# A nanobody against a bacterial CdiI immunity protein domain

Target, a CdiI immunity protein domain-containing protein: MPYYSEIHYWLSTYCNVGSSDQRAVETFVDCETRERVHSLRTQLYAVSQGKYDEEEFIRQLGRERKNRHGSFQAWAKIMLQWIAQYSRN

Starting nanobody, numbered sequentially along its chain: QVQLVESGGGLVQAGGSLRLSCAASGSISSIPLMGWYRQAPGKERELVAAINARRGKAYYADSVKGRFTISRDNAKNTVYLQMNSLKPEDTAVYYCAAIDRAERKAYWGQGTQVTVSS

The two are predicted to dock like this:
Amino acid sequence: MPYYSEIHYWLSTYCNVGSSDQRAVETFVDCETRERVHSLRTQLYAVSQGKYDEEEFIRQLGRERKNRHGSFQAWAKIMLQWIAQYSRN
Amino acid sequence: QVQLVESGGGLVQAGGSLRLSCAASGSISSIPLMGWYRQAPGKERELVAAINARRGKAYYADSVKGRFTISRDNAKNTVYLQMNSLKPEDTAVYYCAAIDRAERKAYWGQGTQVTVSS
């Protein structure tokens, strides 16, 4: 299964500082290069297509995110929507 | 390793003001975001304010908007929180936090107590 290094970076940094996932996406897009934002988007897209290990994601993202959104696929789709929103001119 | 040192906490009457400072030192690296978070007894830690390095854009919790102002001195790697019109509800331990891009993690200060008496 792929290792999603940009998702891990986002989790351990922007999410770790006590922000909601939405705020963590906003600050990531505002603070990081377009290249890095593209990498995060690519990895989240793969997750949205079901390309992830369920048990690994429970360990990394937590069961609460799964429960809140219904699945990590649904969670990833919401993160992608926020990336699109905060990437506008 | 980044080390964060907070100062400026204390006891103040409702309606008063305090200014918090947080200086980042140690191994200097790219710090894209610094901010202030607080935790009151029995509550989860919450964002108060954060500021990015690139454009100086500030982010505030709704509960402090209009009363608190965050600023950053990039030359000193220091962030400040000006807290005006303080309320008893602002009573908490205030933590400084910073993202270290190179280490791929967040660093947290030890915290400074702010107590607002009625």

Every structure and binding outcome here was predicted from modeled complexes, not measured.

## The CDR3 loop

The first mutant combined p.Arg101Pro and p.Arg104Asn. In the starting template, binder Arg101 hydrogen-bonded to target Cys31 and formed a salt bridge with Glu32, while binder Arg104 contacted target Ser5, Tyr9 and Ser12. Under these mutations, predicted binding was far worse. The nanobody docked differently, with Pro101 against target Ser12 and Asn104 making only faint contact. Losing both long polar side chains probably unmoored the loop.

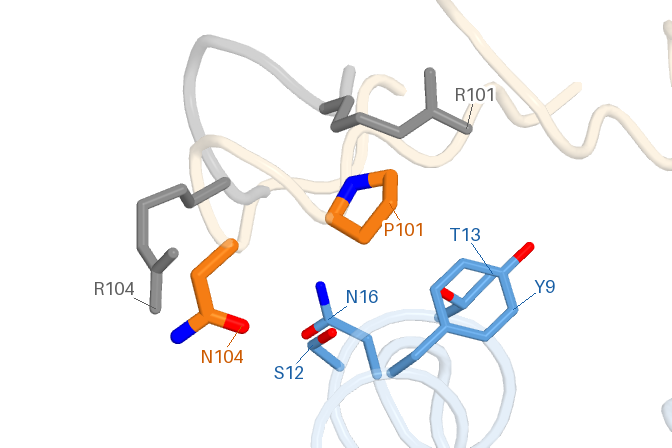
Mutations p.Arg101Pro and p.Arg104Asn (old side chains gray, new orange) near target Tyr9, Ser12, Thr13 and Asn16 (blue). In every panel, a dashed line is a polar contact in that particular model; a bond that most other predictions lack is treated as absent in the text.

Next, p.Arg104Asn accompanied p.Ile99Ser, which replaced a CDR3 residue lying against target Thr13, Tyr14 and Val17. With these introduced, computed affinity fell sharply. Ser99 reached target Cys31 and Asn104 reached Thr33 through Glu35, a different pose that may reflect the loss of a hydrophobic anchor.

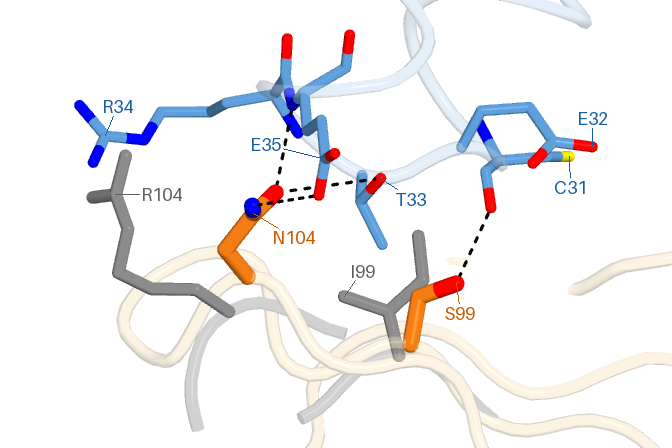
Mutations p.Ile99Ser and p.Arg104Asn beside target Cys31 through Glu35.

Another mutant paired p.Arg101Pro with p.Arg55Asn, at a CDR2 position lacking stable target contact. Should these be adopted, the prediction ran, the target would be held far more weakly. No reliable pose emerged, perhaps because this template depended on the bonds made by Arg101.

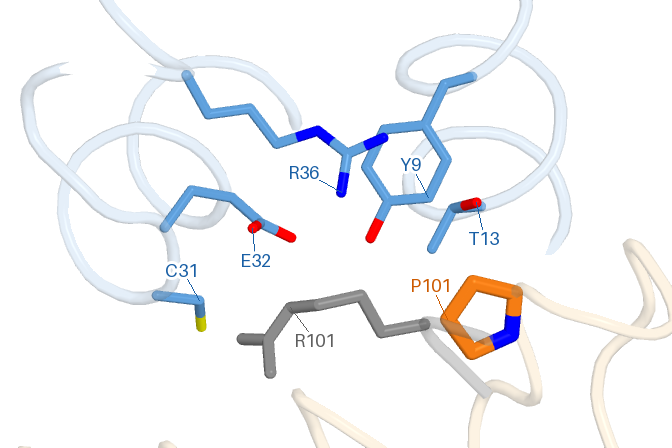
Mutation p.Arg101Pro with target Tyr9, Thr13, Cys31, Glu32 and Arg36.

## Around target Cys31 and Thr13

Mutations p.Leu33His, p.Asn52His and p.Lys57Arg came together. Leu33 in CDR1 rested on target Tyr14, Thr27 and Cys31; in CDR2, Asn52 touched Cys31 and Lys57 formed salt bridges with target Glu26 and Asp30. With these installed, the nanobody was predicted to be a much inferior binder. Its placement was uncertain; polar rings may have fitted poorly around Cys31.

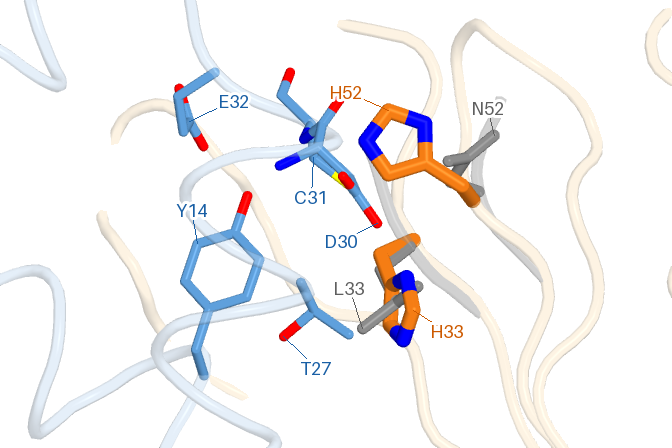
Mutations p.Leu33His and p.Asn52His, laid onto the template's pose, with target Tyr14, Thr27, Asp30, Cys31 and Glu32.

Then p.Arg101Pro joined p.Arg54Gly and p.Ala102Val. Binder Arg54 hydrogen-bonded to the backbone of target Asp30, and Ala102 had no lasting partner. Against the template, this mutant likely lost heavily on binding. It could not be placed reliably, plausibly because both arginines gripping the target's Asp30–Glu32 stretch were gone.

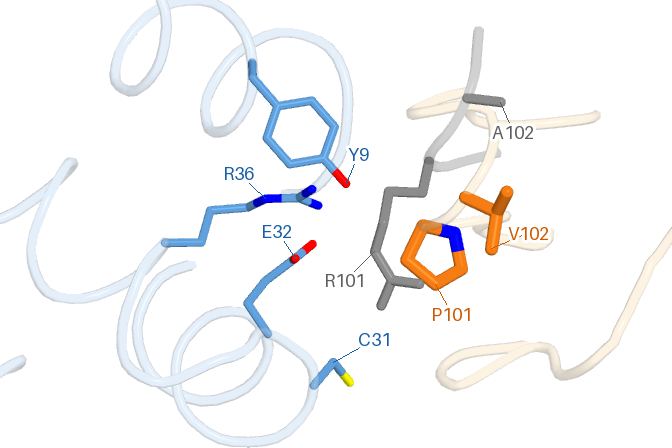
Mutations p.Arg101Pro and p.Ala102Val near target Tyr9, Cys31, Glu32 and Arg36.

A CDR3 mutant carried p.Ile99Val, p.Arg104Phe and p.Lys105Gln, changing the isoleucine on target Thr13, Tyr14 and Val17, the arginine along Tyr9, and a lysine grazing Ser12 and Thr13. Under these mutations, modeled binding was worse. The pose shifted: Phe104 lay on target Leu11, Ser12 and Asn16, while the shorter Val99 kept only Thr13. The new packing apparently did not offset the losses, which included binder Lys57's salt bridge to target Glu26.

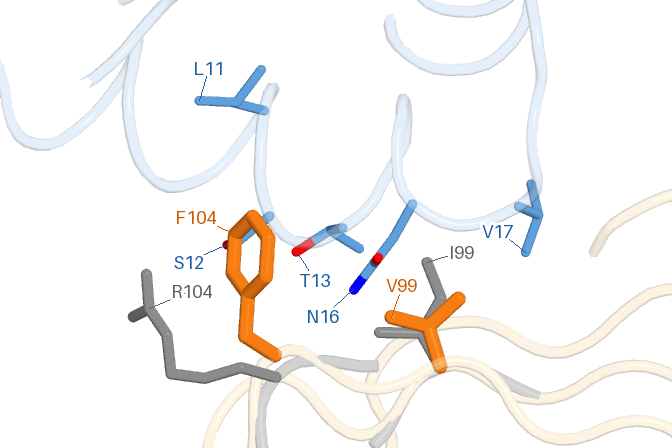
Mutations p.Ile99Val and p.Arg104Phe with target Leu11, Ser12, Thr13, Asn16 and Val17.

The next set was p.Ala53Val, p.Ile99Pro and p.Ala106Ile. Binder Ala53 had no regular contact, Ile99 covered its patch around target Tyr14, and Ala106 met target Asn16. With these introduced, predicted affinity fell steeply. No dependable pose was found; proline may have distorted CDR3, or isoleucine crowded Asn16.

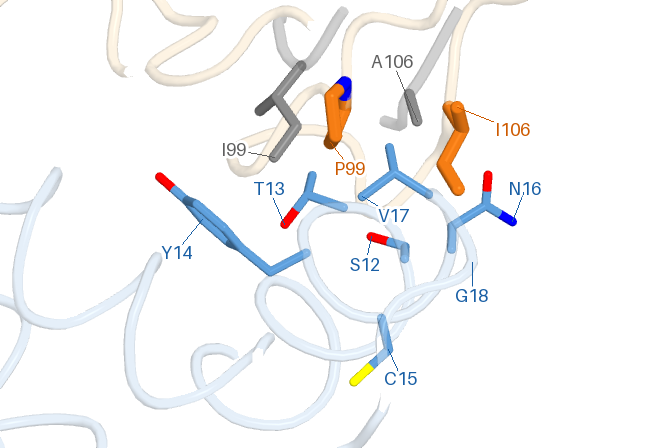
Mutations p.Ile99Pro and p.Ala106Ile, laid onto the template's pose, beside target Ser12 through Gly18.

Mutation p.Pro32Ala, at a CDR1 residue resting on target Cys31, was combined with p.Arg104Asn, at the arginine that touched target Tyr9 and lay near Arg36. Should these be adopted, the model indicated, the target would be held more tightly, and this mutant became the template. Ala32 made only light contact, while Asn104 packed against Tyr9 and hydrogen-bonded to Arg36. Binder Arg45 and Leu47 gained contacts, though Lys57 lost its salt bridges. Replacing charge repulsion with a hydrogen bond may have helped, but p.Arg104Asn had also appeared in poorer mutants, so its partners evidently mattered.

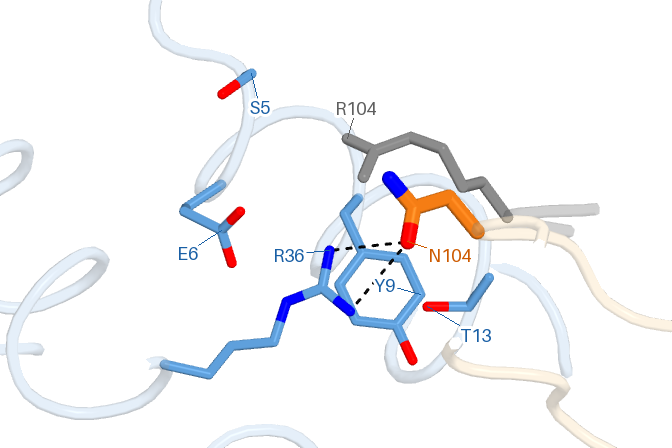
Mutation p.Arg104Asn with target Ser5, Glu6, Tyr9, Thr13 and Arg36.

## CDR2 and the helix bearing target Asp30

On this template came p.Tyr59Ile and p.Arg101Gly. Binder Tyr59 lay across target Arg23, Glu26, Thr27 and Asp30, hydrogen-bonding to the last; Arg101 contacted target Cys31, Glu32 and Arg36. With these installed, the nanobody was expected to be a far poorer binder. Its pose was unresolved. Isoleucine probably could not cover the helix as a flat ring did, and glycine may have loosened CDR3.

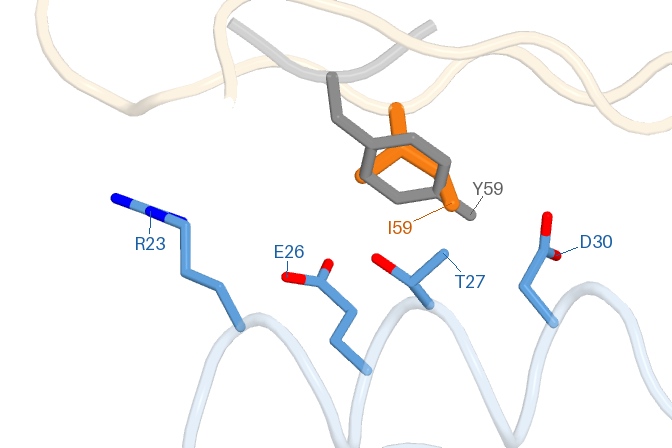
Mutation p.Tyr59Ile facing target Arg23, Glu26, Thr27 and Asp30.

The following mutant carried p.Leu33His, p.Asn52Tyr and p.Lys105Leu. Leu33 still sat on target Tyr14, Thr27 and Cys31, Asn52 now hydrogen-bonded to target Asp30, and Lys105 brushed Tyr9 and Thr13. Against the template, it likely lost by a wide margin on binding. In a different pose, His33 met target Asp30 and Cys31 while Tyr52 found no stable partner, suggesting that the rings did not fit the original site.

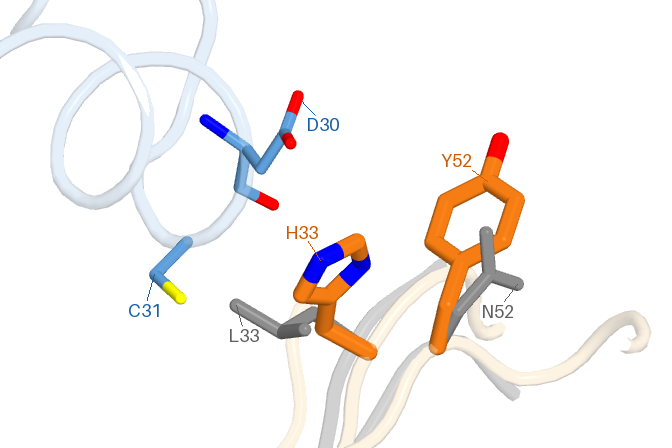
Mutations p.Leu33His and p.Asn52Tyr near target Asp30 and Cys31.

Next were p.Asn52Leu and p.Ala97Phe, replacing the asparagine bonded to target Asp30 and an alanine just reaching target Val17. Under these mutations, computed binding was much worse, and no credible pose remained. Leucine cannot reproduce the amide's hydrogen bonds, and phenylalanine may have been too bulky.

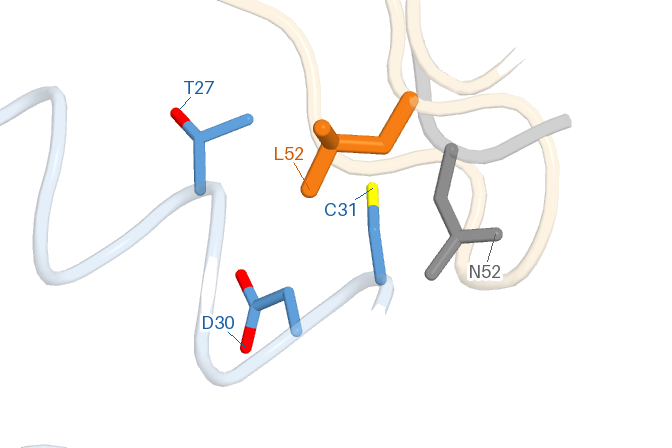
Mutation p.Asn52Leu with target Thr27, Asp30 and Cys31.

Mutation p.Leu33Phe, at the leucine on target Tyr14, Thr27 and Cys31, came with p.Asp100Tyr, at a CDR3 residue skimming target Tyr9. With these introduced, modeled affinity dropped greatly. The nanobody settled differently, with Phe33 on target Asp30 and Cys31 and Tyr100 unengaged. The leucine's site may have been too small for a ring.

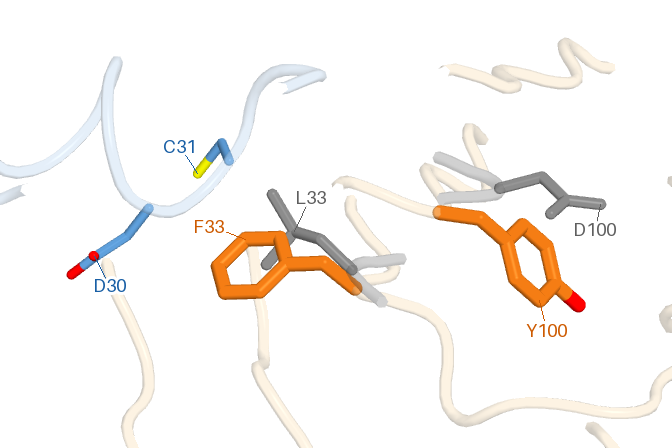
Mutations p.Leu33Phe and p.Asp100Tyr, with target Asp30 and Cys31.

Then came p.Asn52Gln, p.Tyr59Phe and p.Asp100Leu. Binder Asn52 and Tyr59 both hydrogen-bonded to target Asp30, while Asp100 lightly touched Tyr9. Should these be adopted, the target was predicted to be held far more weakly. No trustworthy pose resulted. Lengthening the amide while removing the hydroxyl may have left Asp30 without suitable partners.

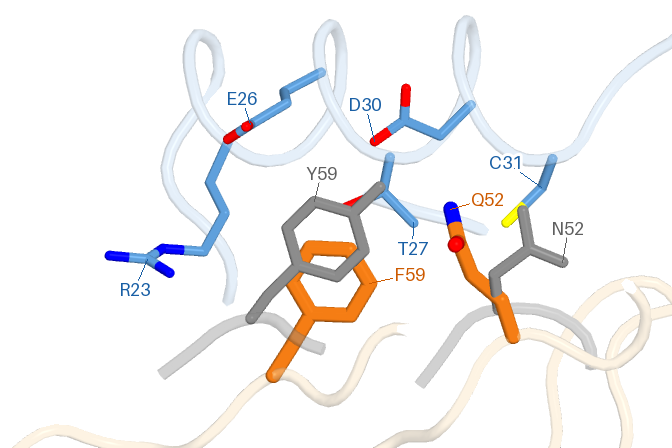
Mutations p.Asn52Gln and p.Tyr59Phe with target Arg23, Glu26, Thr27, Asp30 and Cys31.

## The loops across both target helices

The next mutant combined p.Arg55Asn, p.Ile99Ser and p.Arg101Pro. Binder Arg55 had no consistent contact, Ile99 lay on target Tyr9, Thr13 and Tyr14, and Arg101 engaged target Cys31, Glu32 and Arg36. With these installed, the nanobody was predicted to be a superior binder, and it became the template.

The pose shifted. Asn55 hydrogen-bonded to the backbone of target Cys31 and Ser99 to that of Thr13, while Pro101 packed against target Tyr9 and Ser12. Binder Asn52 now bonded to Cys31 and Glu32, both former partners of Arg101. Each of these mutations had appeared in a much poorer mutant of the starting design, so the gain probably depended on their combination and on the Ala32 and Asn104 background.

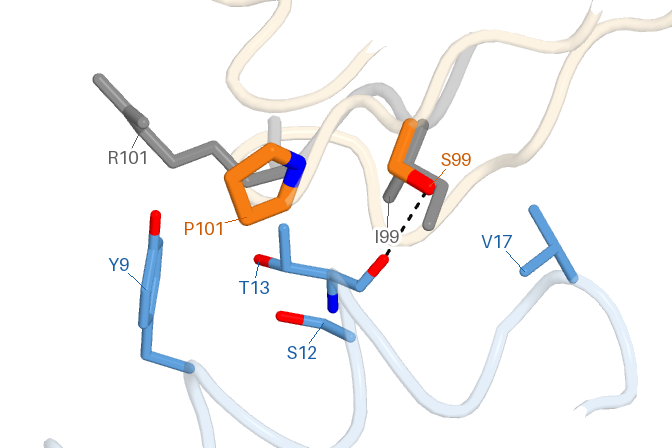
Mutations p.Ile99Ser and p.Arg101Pro with target Tyr9, Ser12, Thr13 and Val17.

Mutations p.Leu33Phe, p.Ser99Asn and p.Pro101Leu followed. Leu33 now touched target Thr13, Tyr14 and Cys31, Ser99 bonded to Thr13, and Pro101 rested on Tyr9 and Ser12. Against the template, this mutant likely lost badly on binding. All the new residues made contacts, but Phe33 left target Cys31, and binder Lys105 and Ala106 released target Asn16. The larger side chains may have displaced CDR3, though the contacts hardly explained so large a drop.

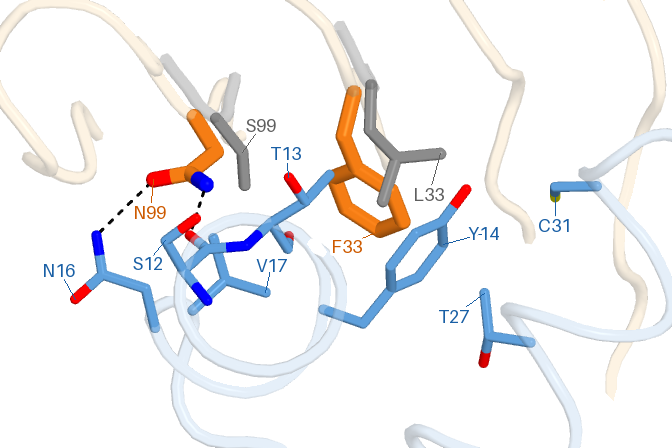
Mutations p.Leu33Phe and p.Ser99Asn with target Ser12, Thr13, Tyr14, Asn16, Val17, Thr27 and Cys31.

Another mutant carried p.Lys57Glu, p.Tyr59His and p.Ser99His. Binder Lys57 lay on target Cys31 and Glu32, Tyr59 spanned the helix from Arg23 to Asp30, and Ser99 held Thr13. Under these mutations, predicted binding was far worse. In a shifted pose, Glu57 lost contact, His59 kept only target Asp30, and His99 merely grazed Thr13 and Tyr14. The acidic target surface probably repelled glutamate, and histidine covered less of the helix.

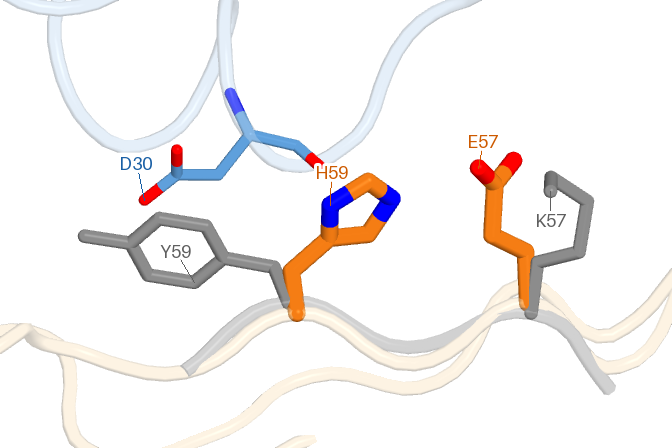
Mutations p.Lys57Glu and p.Tyr59His near target Asp30.

Mutation p.Tyr59Phe, at the ring spanning that helix, was paired with p.Asn104Val, at a residue now only brushing target Ser12 and Asn16. With these introduced, computed affinity held roughly steady, and the template was kept. Phe59 retained the tyrosine's packing and Val104 met Ser12. The hydroxyl, no longer bonded to target Asp30 in this template, appeared dispensable.

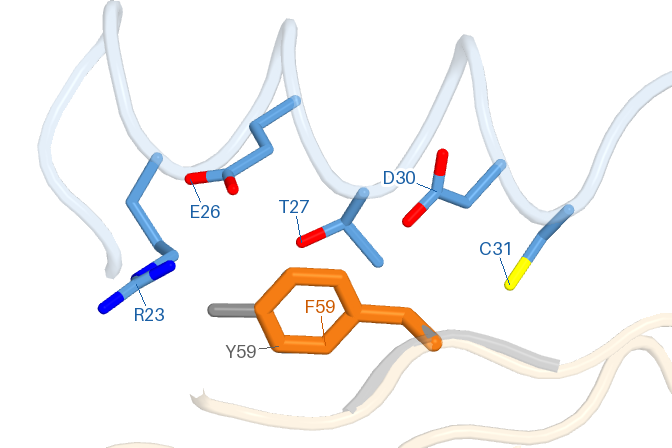
Mutation p.Tyr59Phe against target Arg23, Glu26, Thr27, Asp30 and Cys31.

## What the target asks of a binder

The best design carried p.Pro32Ala, p.Arg55Asn, p.Ile99Ser, p.Arg101Pro and p.Arg104Asn. It had a confidently modeled interface and was predicted to bind far better than the start.

Final sequence: QVQLVESGGGLVQAGGSLRLSCAASGSISSIALMGWYRQAPGKERELVAAINARNGKAYYADSVKGRFTISRDNAKNTVYLQMNSLKPEDTAVYYCAASDPAENKAYWGQGTQVTVSS

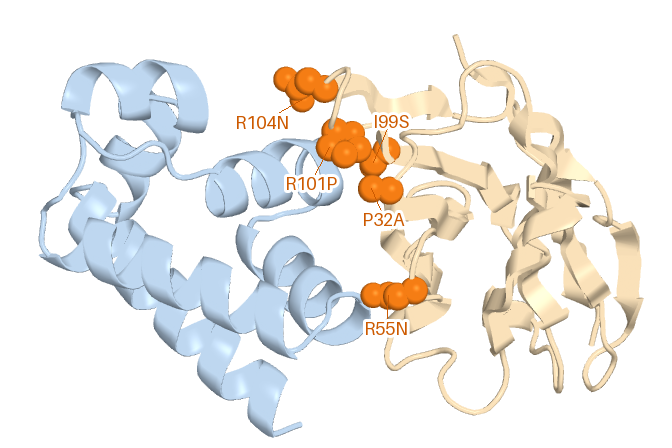
The final complex, with the target pale blue, the binder pale orange and the mutated side chains as orange spheres.

The predictions favored leucine at binder position 33, between target Thr13, Tyr14 and Cys31, and tyrosine or phenylalanine at 59, across the Arg23–Asp30 helix. Asparagines at binder 52 and 55 supplied hydrogen bonds to the backbone of target Cys31, with Lys57 alongside. In CDR3, compact Ser99 and Pro101 suited target Thr13, Tyr9 and Ser12, but only in combination with the other retained mutations. Binder Lys105 and Ala106 held target Asn16, while framework Tyr37 and Trp108 covered Val17.

The predictions disfavored rings at binder 33, replacing Asn52, isoleucine or histidine at 59, and an acid at 57. No mutation was tested alone, so these preferences are inferences from combinations.